# Editing a minibinder against 3-dehydroquinate dehydratase

The binder covers a patch of bacterial 3-dehydroquinate dehydratase formed by one face of a helix, a short loop and the neighbouring strand. The surface mixes nonpolar side chains with polar and charged ones, and the 89-residue binder meets it with its second and third helices.

Target sequence: MATILVLHGPNLNLLGTREPEIYGRETLADIDQKLMTLCLERGHHLHFLQSNAEYELIDRIHDARREGVNFIVINPAAFTHTSVALRDALAGVGIPFVECHLSNVFSREAFRHHSYFSDIAVGVVCGFGSQSYELALQAAFNYLDKNKPEQKHS

Starting binder: SMYEEGYRYVNELTSDDLSELFLYARRVKSAARPGSRLEQLAKQIKATIAKIKYNLNYAGRPAARRKIRKYRRKLRRLLRQGIRELRKQ

This is the structural model for those sequences.
């Protein structure tokens, strides 16, 4: 049994109400509830946070180390392209993570092609809408199976 | 059975207890005849547990606490029905 943390960056609280042609009609709550079921099927714990505030995401990552979180799935949203501070938080705690995006960022504006996270992530999943989260979570399961945690968080 | 323990203590089940009950309900679902009432109840029990655990992430919010109470009541009703169906085997 492992603990997984899902982090959602800025504006993802608006999913399902804006730009459904790009991001789909599922709300963030719909996505998180699907991920909860997937984790429960595997006997894992799931926590999540959405924030528009960079410091809240950073502090949550710090808390994740103290809590014994085994894997992070992060959709950094706009912070993908701007946040060295969030990158440094993930690097500093040493928790393995997958970066994900709803859209195919490589098919969009040039400024979306660079990520502060992709070179230190276990992998990147993008372009499958809400399924990007599910695929990222499956990658987390595979990683955890290969690197089985033996202790609960402290 | 774990349904009986869950029914008795439904309002006191911790997040870990809910995870264990979910896995038990999954085993009940897998053993049930496809399309049976037992299978249908096991699916509903699993879904209700997932909703409780989702809202526990937000237990500091009054709206989430109200949903947790609502879903614990639903879970109790479903567990009662599940116990009855298990006894028919």
């Amino acid at each position: 049994m492992a603990t997984i943390l899902v982090l959602h960056g800025p504006n993802l609280n608006l999913l399902g109400t804006r730009e459904p042609e790009i991001y789909g009609r599922e709300t963030l709550a719909d996505i998180d509830q699907k991920l909860m079921t997937l984790c429960l099927e595997r006997g894992h714990h799931l926590h999540f946070l959405q924030s528009n505030a960079e410091y809240e995401l950073i502090d949550r990552i710090h808390d994740a180390r103290r809590e014994g979180v085994n894997f992070i799935v992060i959709n950094p949203a706009a912070f993908t392209h701007t946040s060295v501070a969030l990158r440094d938080a993930l690097a500093g705690v040493g928790i393995p993570f997958v970066e994900c995006h709803l859209s195919n960022v490589f098919s969009r504006e040039a400024f979306r092609h660079h990520s502060y996270f992709s070179d230190i992530a276990v992998g990147v999943v993008c372009g499958f809408g809400s399924q990007s989260y599910e695929l990222a979570l499956q990658a987390a399961f595979n990683y955890l199976d290969k690197n089985k945690p033996e202790q609960k968080h402290s | 059975s774990m349904y009986e323990e869950g029914y008795r203590y439904v309002n006191e089940l911790t997040s870990d207890d809910l995870s264990e009950l979910f896995l038990y309900a999954r085993r009940v679902k897998s053993a049930a005849r496809p399309g049976s009432r037992l299978e249908q109840l096991a699916k509903q029990i699993k879904a209700t547990i997932a909703k409780i655990k989702y809202n526990l992430n937000y237990a500091g919010r009054p709206a989430a606490r109200r949903k947790i109470r609502k879903y614990r009541r639903k879970l109790r009703r479903l567990l009662r029905q599940g116990i009855r169906e298990l006894r028919k085997q």

Nothing here is measured: the structures are predicted, and each effect comes from comparing computed interfaces. Every variant is built on, and compared with, the best design so far.

## Lysine 53 to asparagine

What happens when the binder's Lys53, which lies against the target's Met36 and Leu40, is shortened?

The edit is predicted to boost binding and is carried forward. Asn53 keeps only the Met36 contact. A compact, neutral residue may suit this nonpolar spot better than a long, charged one.

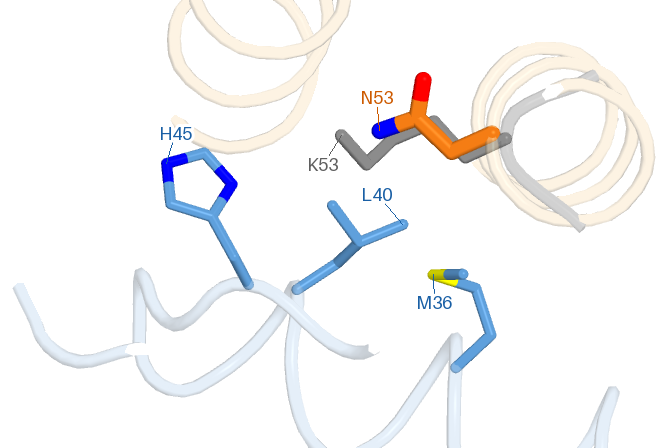
Lysine 53 to asparagine near the target's Met36, Leu40 and His45, with the old side chain gray, the new one orange and target residues blue. The close-ups each come from a single predicted structure, whose polar contacts are dashed; only those that persist from model to model count as bonds in the text.

## Phenylalanine 22 to alanine

The binder's Phe22, in helix 2, rests on the target's Leu40 and Glu41. What if its ring is removed?

Predicted binding diminishes sharply. The model cannot place this variant with confidence, which suggests that the ring anchors the binder.

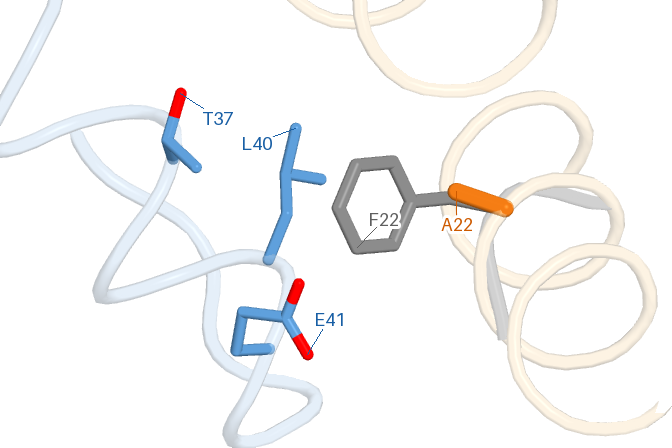
Phenylalanine 22 to alanine, overlaid on the earlier pose, with the target's Thr37, Leu40 and Glu41.

## Arginine 26 to tyrosine

The binder's Arg26 forms a salt bridge with the target's Glu41 and hydrogen-bonds to its backbone. How does an aromatic residue compare?

Tyrosine is predicted to diminish binding greatly. It leans against Glu41 but makes neither bond, so contact alone apparently cannot replace arginine's charge and hydrogen bonding.

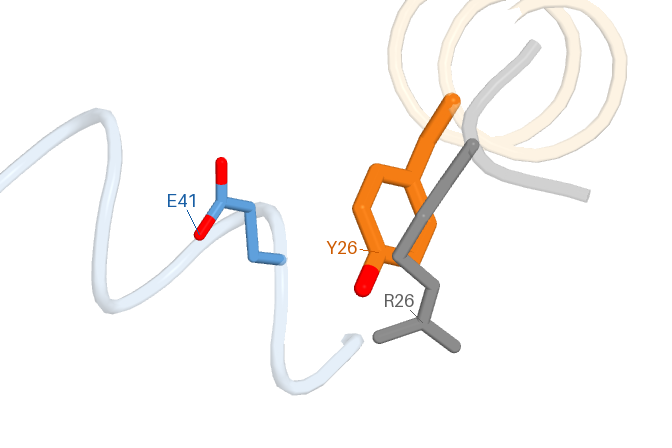
Arginine 26 to tyrosine beside the target's Glu41.

## Asparagine 53 to tyrosine

What does a large ring do in place of the binder's Asn53, which touches the target's Met36?

It diminishes predicted binding, and asparagine stays. Tyr53 reaches the target's Met36 and Leu40 and hydrogen-bonds to His45, but the binder's Asn57 loses its hydrogen bond to the backbone of the target's Phe48. The added bulk may push helix 3 out of alignment with the strand.

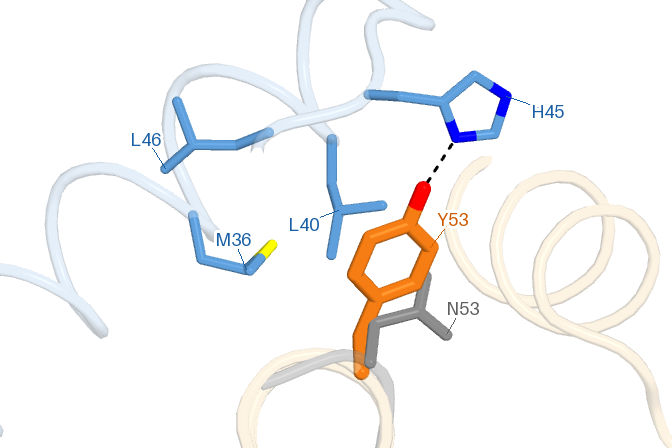
Asparagine 53 to tyrosine among the target's Met36, Leu40, His45 and Leu46.

## Phenylalanine 22 to histidine

How does a smaller, polar ring fare where the binder's Phe22 meets the target's Leu40 and Glu41?

The model predicts greatly diminished binding. His22 makes no lasting contact with the target, perhaps because it is a poor partner for a nonpolar leucine.

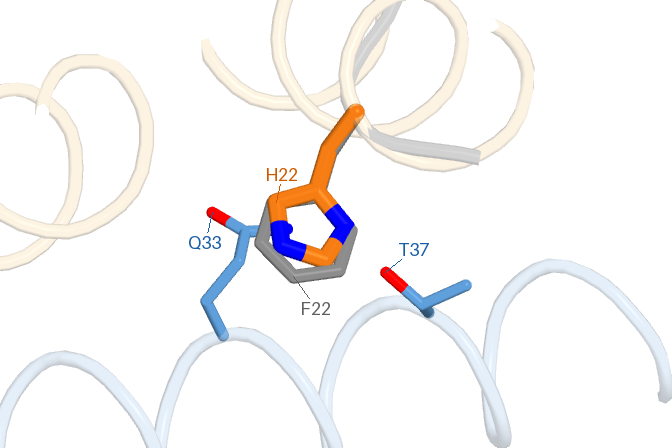
Phenylalanine 22 to histidine, with the old binder overlaid on the new pose and the target's Thr37 and Gln33 drawn.

## Phenylalanine 22 to methionine

What if the binder's Phe22 hands its place on the target's Leu40 and Glu41 to a flexible, nonpolar chain?

Binding is again predicted to diminish steeply, and no reliable docking emerges. Together, the substitutions suggest that this site needs a ring that is both broad and nonpolar, so Phe22 remains.

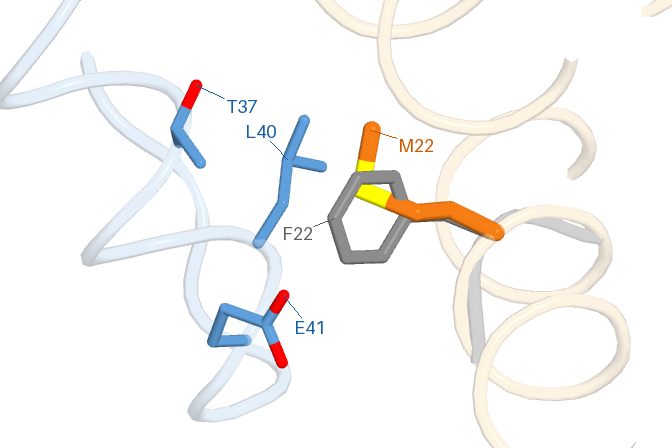
Phenylalanine 22 to methionine, superimposed on the earlier pose, with the target's Thr37, Leu40 and Glu41.

## Alanine 50 to arginine

The binder's Ala50, in helix 3, just grazes the target's Met36, Thr37 and Leu40. What does a long, charged side chain do here?

It is predicted to diminish binding severely. The binder's placement becomes uncertain, plausibly because arginine finds no room between the facing helices.

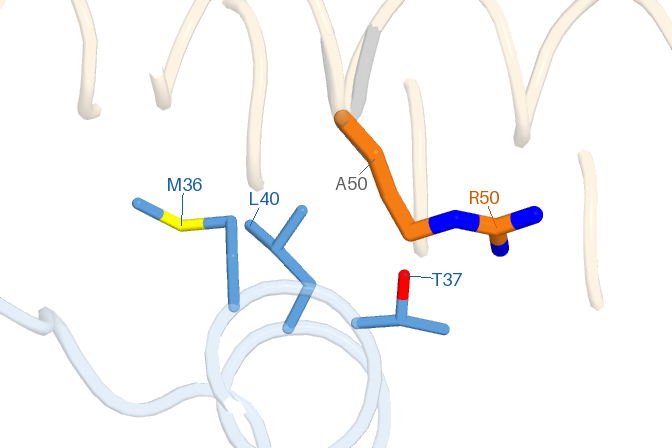
Alanine 50 to arginine, overlaid on the earlier pose, with the target's Met36, Thr37 and Leu40.

## Alanine 50 to glutamine

And what if the binder's Ala50, brushing those same three target residues, becomes a neutral amide?

Predicted binding is greatly diminished here too, with no dependable pose. Since glutamine carries no charge, size is the likelier shared problem, though polarity could contribute. Ala50 is retained.

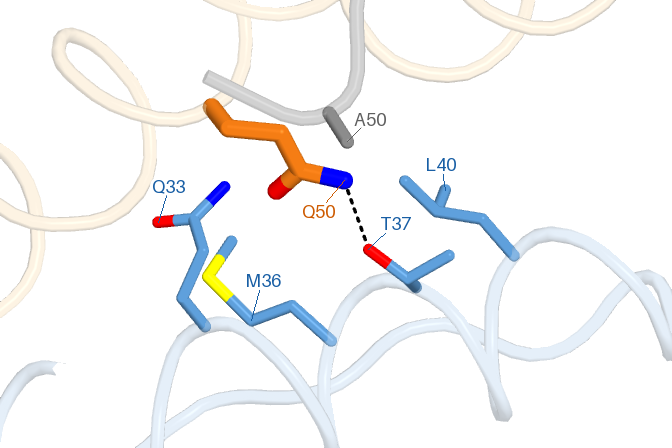
Alanine 50 to glutamine near the target's Gln33, Met36, Thr37 and Leu40.

## Leucine 23 to glutamate

The binder's Leu23, in helix 2, makes light contact with the target's Leu40, Glu41 and Gly43. What follows from making it acidic?

A large loss of binding is predicted. Glu23 holds no consistent contact, and the binder's Arg26 loses its salt bridge to the target's Glu41. Repulsion between the two glutamates may play a part.

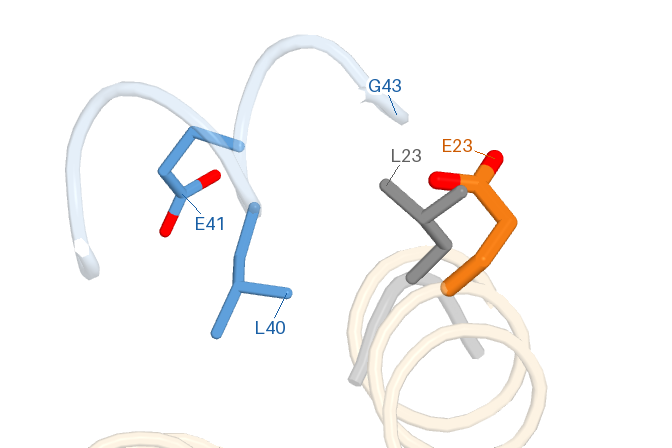
Leucine 23 to glutamate facing the target's Leu40, Glu41 and Gly43.

## Leucine 23 to asparagine

How does an uncharged polar residue do in place of the binder's Leu23, beside the target's Leu40, Glu41 and Gly43?

It too is predicted to diminish binding greatly. Asn23 skims Leu40 and Gly43, and the same salt bridge disappears. Charge therefore cannot be the whole explanation, and leucine's nonpolar bulk probably helps hold this region in place.

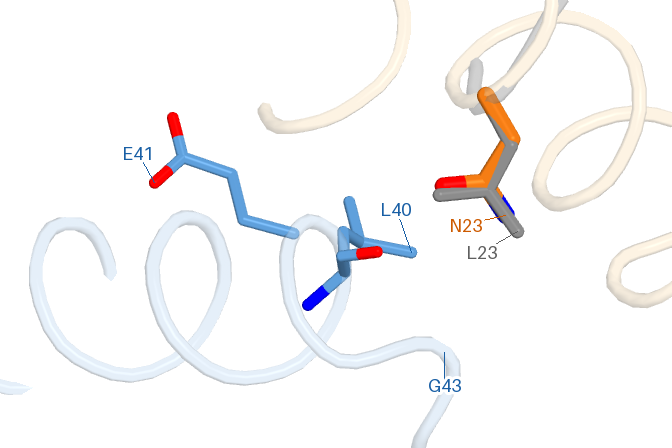
Leucine 23 to asparagine alongside the target's Leu40, Glu41 and Gly43.

## Lysine 46 to alanine

The binder's Lys46, in helix 3, supplies another salt bridge to the target's Glu41. What happens without it?

Predicted binding diminishes, so lysine stays. Ala46 makes no stable contact, and although the binder's Arg26 now also presses against Glu41, that seems not to make up for the lost charge pair.

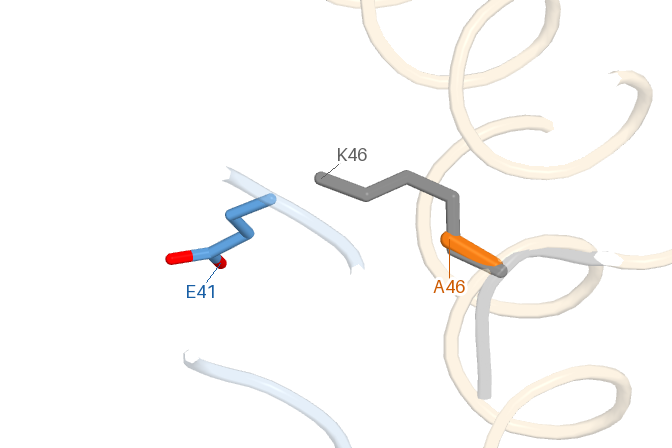
Lysine 46 to alanine opposite the target's Glu41.

## Serine 19 to methionine

The binder's Ser19, in helix 2, only brushes the target's Leu40 and His45. What does a longer, nonpolar side chain do?

Methionine is predicted to boost binding, and this variant, which also carries Asn53, becomes the best design so far. Met19 nestles against the target's Met1, Leu40, Gly43, His44 and His45, probably filling space that serine leaves empty.

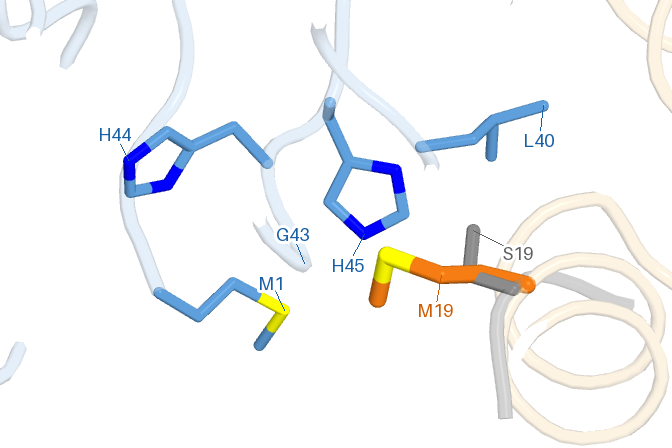
Serine 19 to methionine among the target's Met1, Leu40, Gly43, His44 and His45.

## Aspartate 16 to asparagine

The binder's Asp16, in helix 2, hydrogen-bonds to the target's His45. Does its charge matter?

Predicted binding is essentially unchanged, and aspartate is kept. Asn16 preserves the hydrogen bond and also rests against His45, suggesting that the charge is dispensable.

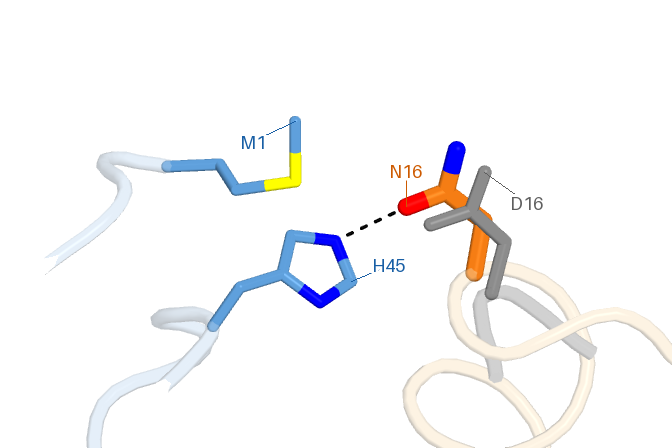
Aspartate 16 to asparagine near the target's Met1 and His45.

## Lysine 46 to histidine

What if histidine replaces the binder's Lys46, the salt-bridge partner of the target's Glu41?

This is predicted to diminish binding sharply. Shorter and mostly uncharged, His46 keeps no regular contact with the target. The lost bridge probably hurts both substitutions here, but the contacts do not explain why histidine costs more than alanine.

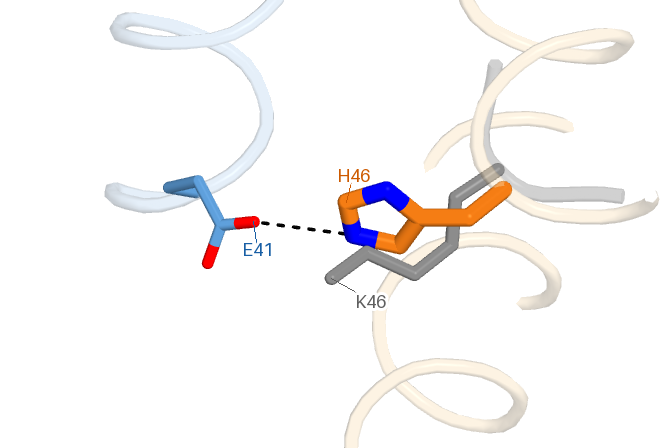
Lysine 46 to histidine across from the target's Glu41.

## Lysine 51 to arginine

The binder's Lys51, in helix 3, sits at the fringe of the target's Gln33. What does swapping one positive residue for another do?

It leaves predicted binding about level and is not adopted. Arg51 makes the same glancing contact, as might be expected at the rim of an interface.

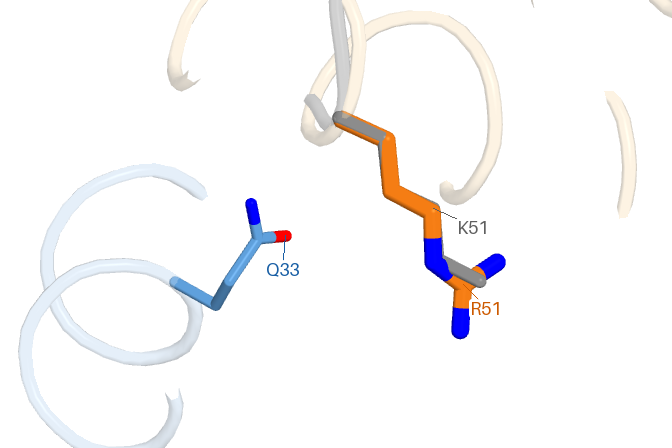
Lysine 51 to arginine beside the target's Gln33.

## Tyrosine 58 to leucine

The binder's Tyr58, in helix 3, lies against the target's Phe48. How does a smaller, aliphatic residue compare?

A boost in binding is predicted, and the edit is kept. Leu58 still meets Phe48, while the binder's Asn57 gains a hydrogen bond to the backbone of the target's Leu46. Less bulk may let the helix settle closer to the strand.

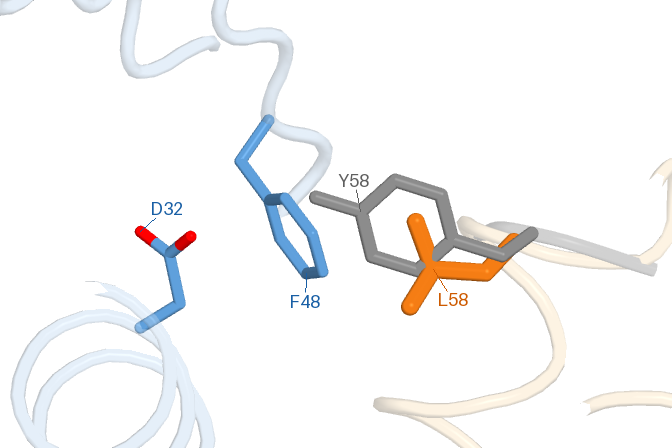
Tyrosine 58 to leucine near the target's Asp32 and Phe48.

## The resulting design

The best design overall combines lysine 53 to asparagine, serine 19 to methionine and tyrosine 58 to leucine. It is predicted to bind far better than the starting design, with a confidently modelled interface.

Final binder: SMYEEGYRYVNELTSDDLMELFLYARRVKSAARPGSRLEQLAKQIKATIAKINYNLNLAGRPAARRKIRKYRRKLRRLLRQGIRELRKQ

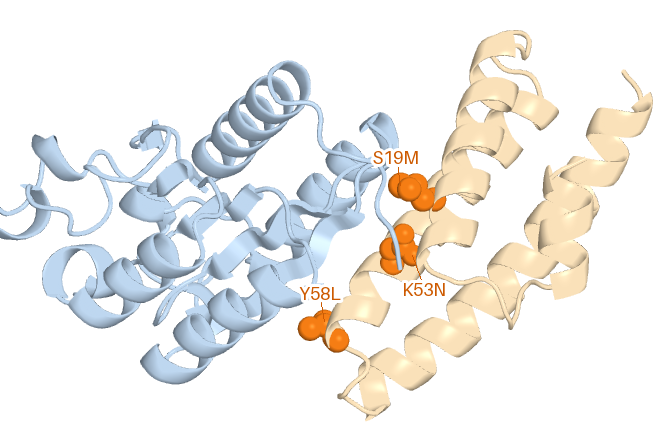
The whole final complex, with the target pale blue, the binder pale orange and the side chains that differ from the start as orange spheres.

## What this target wants

Around the target's Leu40 and the adjoining loop, the predictions favor nonpolar binder residues: phenylalanine at 22, leucine at 23 and methionine at 19. They favor long, positive side chains at 26 and 46 to pair with the target's Glu41, and compact ones, Ala50 and Asn53, facing its Met36.

Along the target's strand, the binder's Asn57 hydrogen-bonds to the backbone of Leu46 and Phe48, and leucine is preferred to tyrosine at 58. The binder's Tyr54 covers the target's Ala29, Asp32, Gln33 and Phe48, although neither it nor Asn57 is tested by an edit. Binder positions 16 and 51 tolerate conservative swaps.

The predictions argue against replacing the ring at 22, putting polar residues at 23, adding bulk at 50 or 53, and giving up either salt bridge.